Scientist: The target is a bacterial DUF2203 domain-containing protein.

Target sequence: MSKKRFTLTEARSLLPEVRRITAEASRTVDALVREIQSVSEDDSRRKALDREYAREVRTWAETIVALGCEVKGVFLVDFDNGQGYYCWKWPETDVDHFHGYEEGFGGRLRIN

Starting nanobody, numbered sequentially: EVQLVESGGGLVQAGGSLRLSCVASGIISEFRQMAWYRQPPGNERDWVATILVEFVMYADSVKGRFTVSRDNAKNTLYLQMNSLEPEDTATYYCWDYDSEIWGQGTLVTVSS

A model of the two together, with the target as the first chain:
Amino acid sequence: MSKKRFTLTEARSLLPEVRRITAEASRTVDALVREIQSVSEDDSRRKALDREYAREVRTWAETIVALGCEVKGVFLVDFDNGQGYYCWKWPETDVDHFHGYEEGFGGRLRIN
Amino acid sequence: EVQLVESGGGLVQAGGSLRLSCVASGIISEFRQMAWYRQPPGNERDWVATILVEFVMYADSVKGRFTVSRDNAKNTLYLQMNSLEPEDTATYYCWDYDSEIWGQGTLVTVSS
Repeated sequence: MSKKRFTLTEARSLLPEVRRITAEASRTVDALVREIQSVSEDDSRRKALDREYAREVRTWAETIVALGCEVKGVFLVDFDNGQGYYCWKWPETDVDHFHGYEEGFGGRLRIN
Repeated sequence: EVQLVESGGGLVQAGGSLRLSCVASGIISEFRQMAWYRQPPGNERDWVATILVEFVMYADSVKGRFTVSRDNAKNTLYLQMNSLEPEDTATYYCWDYDSEIWGQGTLVTVSS
């Protein structure tokens, strides 16, 4: 797929769809985490639950990438703008942060 | 409050290996999203890898050479670095996504 570049307005316009997809995935992931927490690490069900968790996160990431975004962490979404990334973390309600191509999510700064 | 302490850095020849540790004070659940970053001398901090439960994402520059793992009993996150190159020379940091707390870093120097 061709790589998309976003203005801030375009990223903010896509965010409702990104948030909807992520909200749906987060509900499934949260339920899986609760189920995983209810069993010991030695429980025979634990490996299957871990695989299901990984599958759900992978499916979410692939769906987000199909919109032209980049994924650098679970429920963390980057919008390439040609100079770096506008970035968003679930459950933030708007795109309000930016980081350079090399700085990663941990180095992000508030836009305003 | 989480505190993170990295260790295991040092001087190693190109092609060598090192294992870094990040020990958390306080309880770090396997369900916290954590990351490794690195800062080459004179440069900005770069993302290396992210872990949540058993799901791990890697920067392209380290895929196949670096492996992240977690020992929940010791509240410790590991970074196994193999086939080290001079370009891997950096201070390595662990980072907790929820609290946005950084460790103090551990220096890795890879000699040619």

All structures and binding outcomes here come from computation, and none from measurement.

What does F31->Y/Y97->D do to the nanobody?

Colleague: It is predicted to weaken binding. In CDR1, F31 lies against target V33, I36 and Q37, while Y97 in CDR3 touches target L76 and hydrogen-bonds through its backbone to target K89. The variant has no reliable pose. Adding polarity beside these hydrophobic residues may be costly, but neither mutation can be singled out.

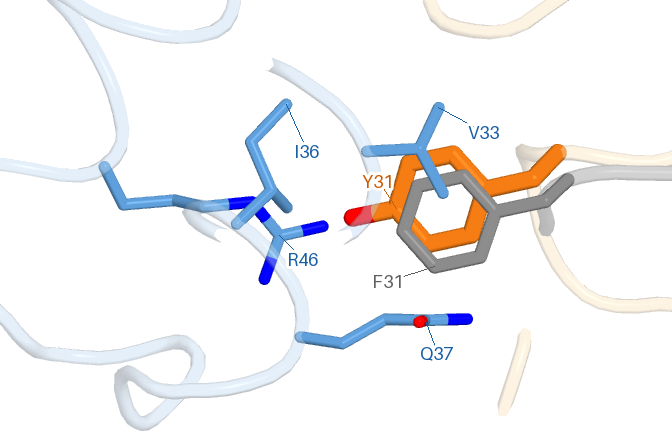
F31->Y near target V33, I36, Q37 and R46, with the old side chain gray, the new one orange and target residues blue. Each close-up shows one of several predicted models, with close polar atoms joined by dashes; the discussion ignores those that don't recur across predictions.

Scientist: Back on the starting design, what about L52->Y/E100->Y?

Colleague: Predicted affinity is higher, and this becomes the reference. In CDR2, Y52 keeps the leucine's contact with target V74 and gains a hydrogen bond from its own backbone to target Y53. In CDR3, Y100 trades a salt bridge with target K89 for a hydrogen bond and reaches target G106. Either tyrosine could be responsible.

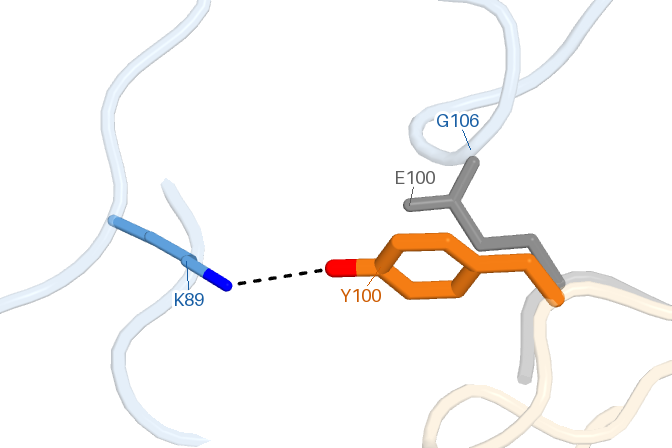
E100->Y with target K89 and G106, the old binder overlaid on the new pose.

Scientist: And Y52->F/Y100->R at those same positions?

Colleague: That is expected to be a weaker binder. Y52 loses only its hydroxyl, while arginine puts a positive charge where Y100 meets target K89. Repulsion is plausible, but without a dependable pose the cause stays open.

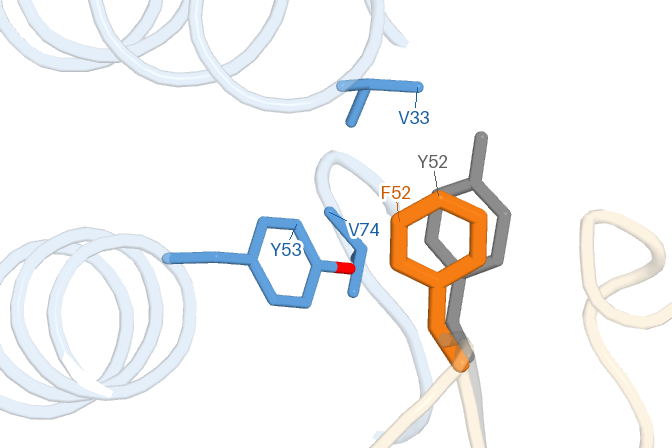
Y52->F with target V33, Y53 and V74, the variant overlaid on the earlier pose.

Scientist: What happens with Y97->R alone?

Colleague: It is predicted to destabilize the complex greatly, and the binder can no longer be placed with confidence. Y97 rests on target L76, so I infer that a charged group suits this hydrophobic spot poorly. That also fits the earlier aspartate.

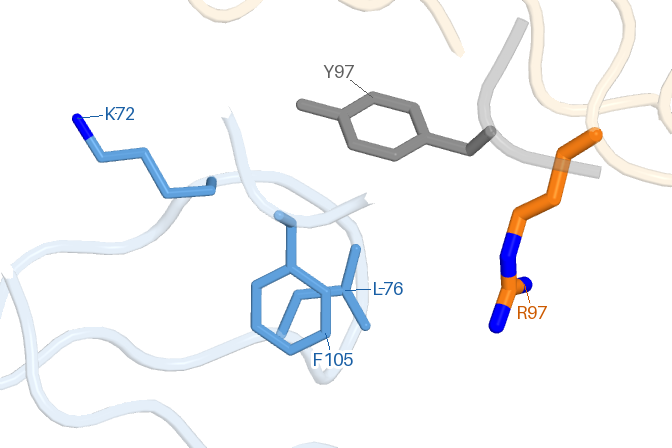
Y97->R with target K72, L76 and F105.

Scientist: How does F31->L/F55->N fare?

Colleague: Predicted affinity is much lower. F31 covers target V33, I36 and Q37, and F55 in CDR2 lies along target helix residues Y53, A54, V57 and R58. No trustworthy pose emerges. Removing both rings probably sacrifices too much nonpolar surface, though their shares are unknown.

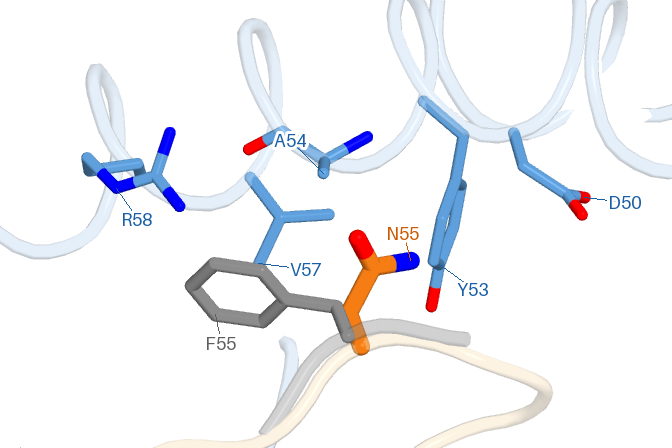
F55->N with target D50, Y53, A54, V57 and R58, the variant overlaid on the earlier pose.

Scientist: What about V53->I/E54->A in CDR2?

Colleague: This pair is predicted to strengthen binding and is carried forward. Isoleucine keeps the valine's contact with target Y53 and extends to target V33. Binder E54 sits close to target D50, acid against acid, whereas alanine still touches D50 without the charge. Fuller packing and less repulsion may both contribute.

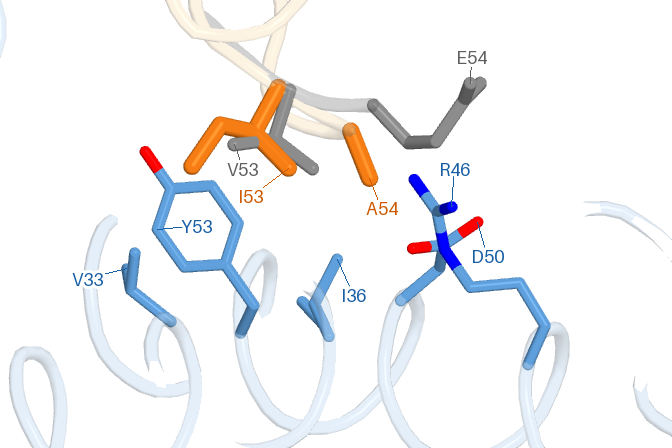
V53->I/E54->A with target V33, I36, R46, D50 and Y53.

Scientist: And Y97->L/Y100->E in CDR3?

Colleague: It is expected to enhance affinity, giving a new reference. Going in, Y97 touches target L76 and hydrogen-bonds to the backbone of target K72; leucine instead lies against target K89 and F105. Position 100 regains its original glutamate, loses target G106 and has no steady partner. Meanwhile, framework Y37 gains hydrogen bonds to the backbone of target F105 and G106, so the benefit may lie in how the binder settles against that loop.

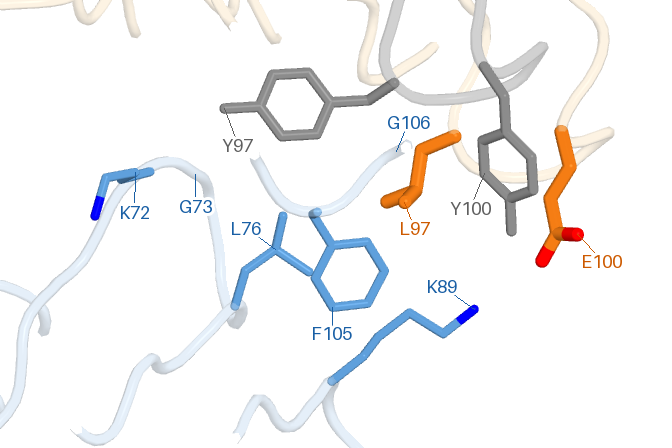
Y97->L/Y100->E with target K72, G73, L76, K89, F105 and G106.

Scientist: What does M57->V do by itself?

Colleague: It is predicted to stabilize the complex, and the reference now includes it. This CDR2 methionine touches V71 and K72 on a target strand, while valine touches only K72. Binder L97 also loses target F105. The contacts don't explain the gain, although a short, branched side chain may have less flexibility to give up on binding.

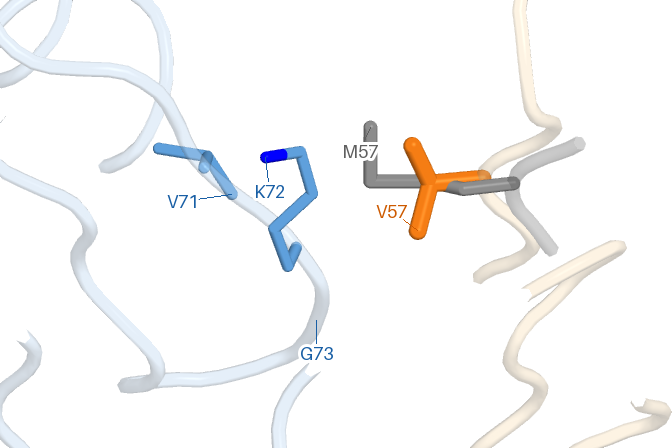
M57->V with target V71, K72 and G73.

Scientist: Next, F31->N/Y52->V?

Colleague: The result is expected to be a weaker binder. F31 by now touches only target Q37, and asparagine shifts to target V33. Valine retains target V74 but lacks the backbone hydrogen bond that Y52 makes to target Y53. A side chain cannot supply that bond directly, but it may influence how the loop sits.

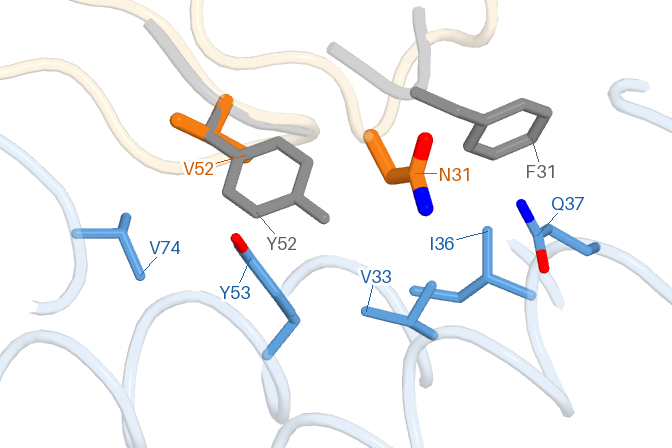
F31->N/Y52->V with target V33, I36, Q37, Y53 and V74.

Scientist: How about F55->W/V57->A?

Colleague: Those mutations are expected to reduce affinity. Tryptophan keeps the phenylalanine's contacts with target V57 and V74 and adds target Y53 and G73, while alanine loses steady contact with target K72. The larger ring may fit less comfortably, or alanine may be too small to fill its site.

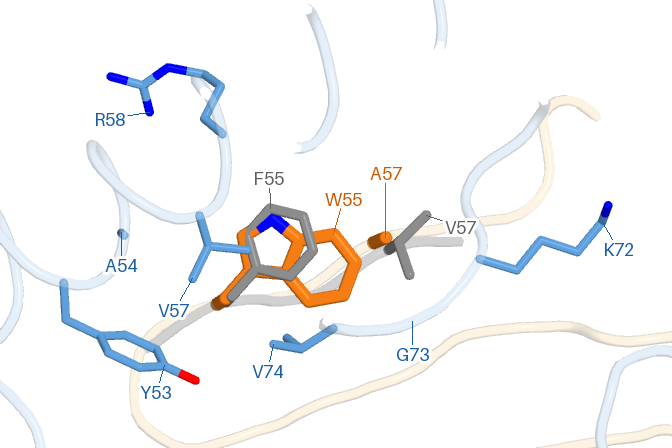
F55->W/V57->A with target Y53, A54, V57, R58, K72, G73 and V74.

Scientist: And Y52->L/A54->I?

Colleague: Binding is predicted to weaken sharply, with no credible pose. Position 52 reverts to leucine, which in the starting design lacks the backbone bond to target Y53. Binder A54 sits against target D50 and Y53, where a bulky isoleucine might not have room.

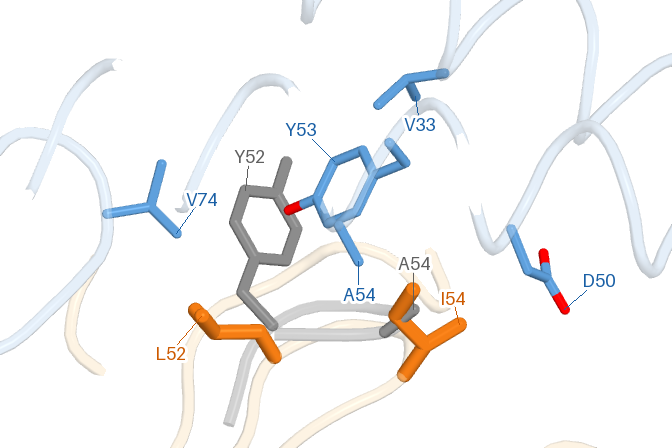
Y52->L/A54->I with target V33, D50, Y53, A54 and V74.

Scientist: What comes of Q33->E/Y52->W?

Colleague: Predicted affinity is far lower. In CDR1, Q33 touches target G73, V74 and L76 and hydrogen-bonds to the V74 backbone. Glutamate keeps that bond, loses L76 and forms a salt bridge with target K89. Tryptophan preserves the tyrosine's contacts and adds packing against target Y53. These contacts don't account for such a drop, but partly burying a charge could cost more than the salt bridge returns.

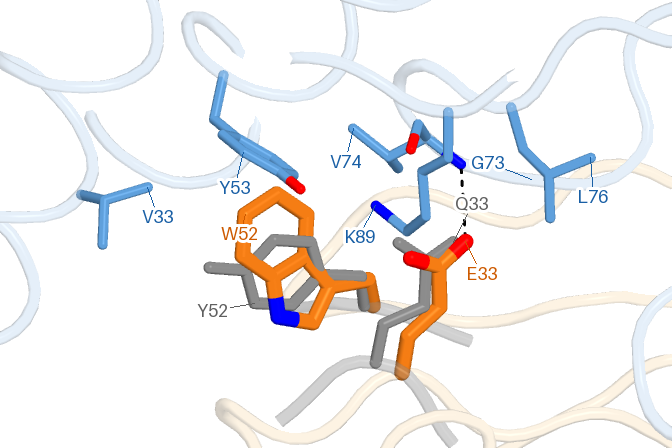
Q33->E/Y52->W with target V33, Y53, G73, V74, L76 and K89.

Scientist: What about F55->L/L97->I?

Colleague: That is predicted to destabilize the complex substantially. L55 touches target Y53, A54 and V57 but gives up V74, and I97 adds target L76 to K89. Elsewhere, binder T50 loses its hydrogen bond to the backbone of target K72, and binder W95 loses target F105. Both mutations stay hydrophobic, so altered shape may be unsettling the neighboring contacts.

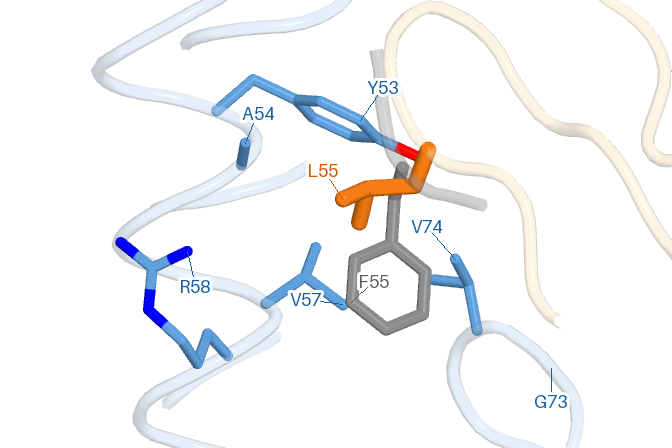
F55->L with target Y53, A54, V57, R58, G73 and V74.

Scientist: And F31->Q/Y52->W?

Colleague: Expect a weaker binder, by the predictions. Glutamine still touches target Q37, and tryptophan retains both target V74 and the backbone bond to target Y53. The partners are unchanged, so they offer no explanation, but keeping that bond evidently isn't enough.

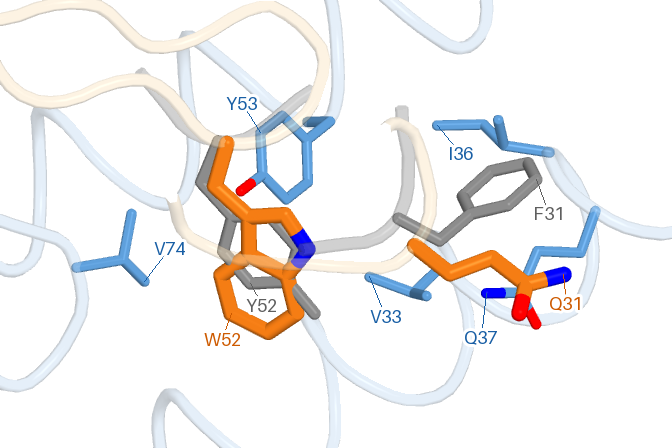
F31->Q/Y52->W with target V33, I36, Q37, Y53 and V74.

Scientist: How does the round with Q33->N/Y52->H go?

Colleague: It is expected to reduce affinity. Asparagine preserves the hydrogen bond to the backbone of target V74 but loses the glutamine's packing against target G73, V74 and L76. Histidine keeps the tyrosine's contacts and gains packing and a further hydrogen bond with target Y53. The shorter reach at binder position 33 may outweigh those gains.

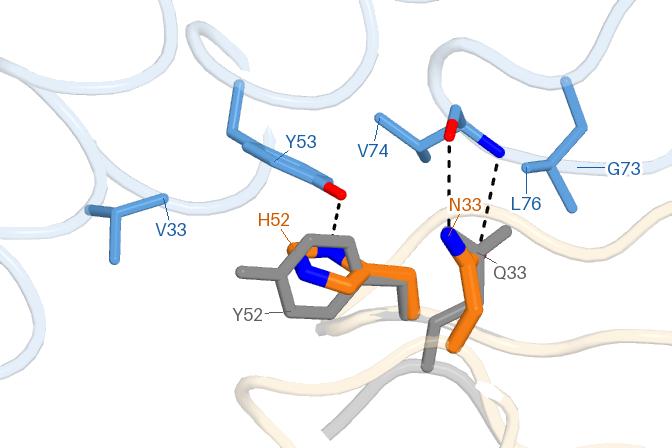
Q33->N/Y52->H with target V33, Y53, G73, V74 and L76.

Scientist: What does Y52->R/I53->R do?

Colleague: Predicted affinity is about the same, so the reference stands. R52 retains target V74 and the backbone bond to target Y53. R53 still touches target Y53 but loses V33, and it forms a salt bridge with target D50 while approaching the positive target R46. Attraction and repulsion may roughly cancel. Position 52 apparently need not be aromatic in this combination.

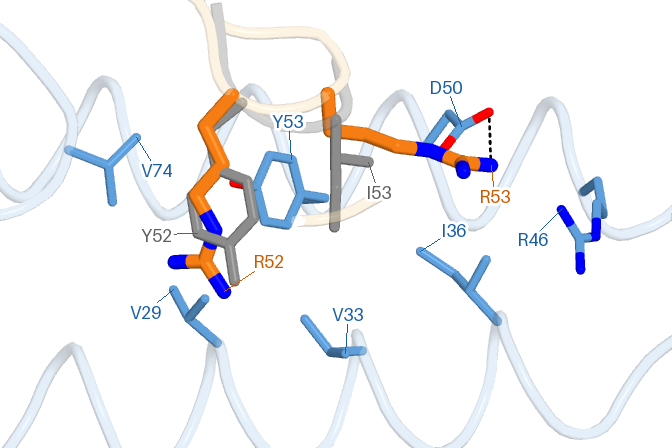
Y52->R/I53->R with target V29, V33, I36, R46, D50, Y53 and V74.

Scientist: And I53->E/A54->I?

Colleague: This is expected to be a much weaker binder, and its placement is uncertain. Glutamate replaces the isoleucine's nonpolar contact with target V33 and Y53 and could bring negative charge back near target D50. Isoleucine at binder position 54 again accompanies a large loss, which suggests crowding, though it is never tested alone.

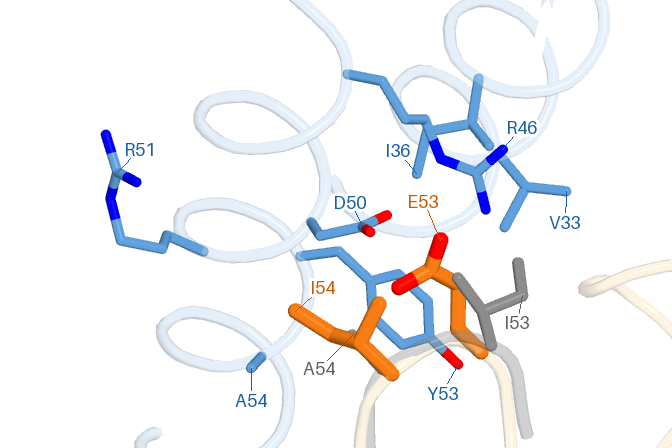
I53->E/A54->I with target V33, I36, R46, D50, R51, Y53 and A54, the variant overlaid on the earlier pose.

Scientist: What about F31->R/I53->L?

Colleague: Predicted binding is essentially unchanged, and neither mutation is kept. Arginine touches target Q37 as phenylalanine does. Leucine retains target V33 and Y53 and adds I36. Both positions seem to allow some variety, unless one change is offsetting the other.

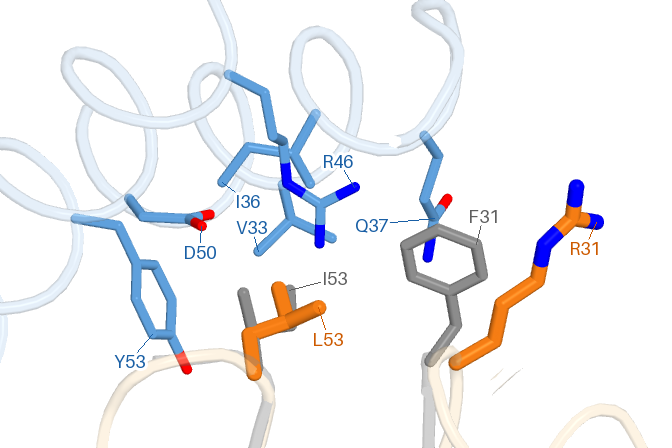
F31->R/I53->L with target V33, I36, Q37, R46, D50 and Y53.

Scientist: And T50->Q/Y52->H?

Colleague: The pair is predicted to weaken binding severely. T50 in CDR2 hydrogen-bonds to the backbone of target K72, whereas glutamine only grazes target K72, G73 and L76. Histidine hydrogen-bonds to target Y53, but its backbone no longer does, and binder I53 and A54 lose target V33 and D50, respectively. The short threonine may help hold CDR2 in place, although it is not changed in isolation.

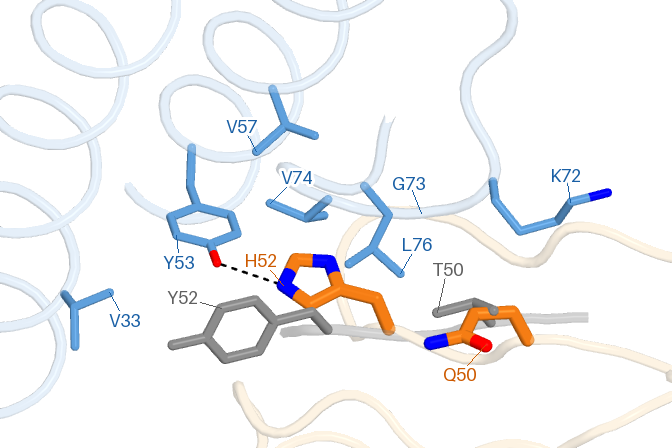
T50->Q/Y52->H with target V33, Y53, V57, K72, G73, V74 and L76.

Scientist: Which design is best overall?

Colleague: The reference from round eight, which differs from the start by L52->Y/V53->I/E54->A/M57->V/Y97->L. It is expected to be a much stronger binder than the starting design, and its modelled interface is confident.

Final sequence: EVQLVESGGGLVQAGGSLRLSCVASGIISEFRQMAWYRQPPGNERDWVATIYIAFVVYADSVKGRFTVSRDNAKNTLYLQMNSLEPEDTATYYCWDLDSEIWGQGTLVTVSS

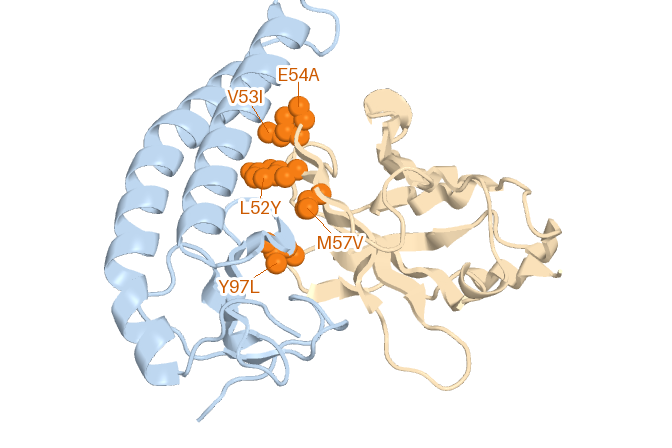
The whole final complex, with the target pale blue, the binder pale orange and side chains that differ from the start as orange spheres.

Scientist: So what does this target want from a binder?

Colleague: The predictions favor a largely nonpolar CDR2 spanning the target's helices and V74. That means tyrosine at binder position 52, an aliphatic side chain at 53 against target V33 and Y53, a small neutral one at 54 beside target D50, and phenylalanine at 55 against target V57 and V74. The paired arginines at 52 and 53 are tolerated, without a predicted gain. Valine at binder position 57, against target K72, is the one improvement shown by a single mutation.

They also favor keeping binder Q33 and T50, neutral polar side chains that reach the backbone of target V74 and K72. Leucine suits position 97 beside target K89, and F31 remains against target Q37. Binder Y37, W95 and W102 hold the target loop around G106, though none of the three is varied.

The predictions argue against charge at 97, most clearly arginine. Less certainly, since the evidence comes from paired mutations, they disfavor acids at 33, 53 or 54, bulk at 54, and replacing T50 or F55. An extra contact or salt bridge is not enough by itself to raise predicted affinity.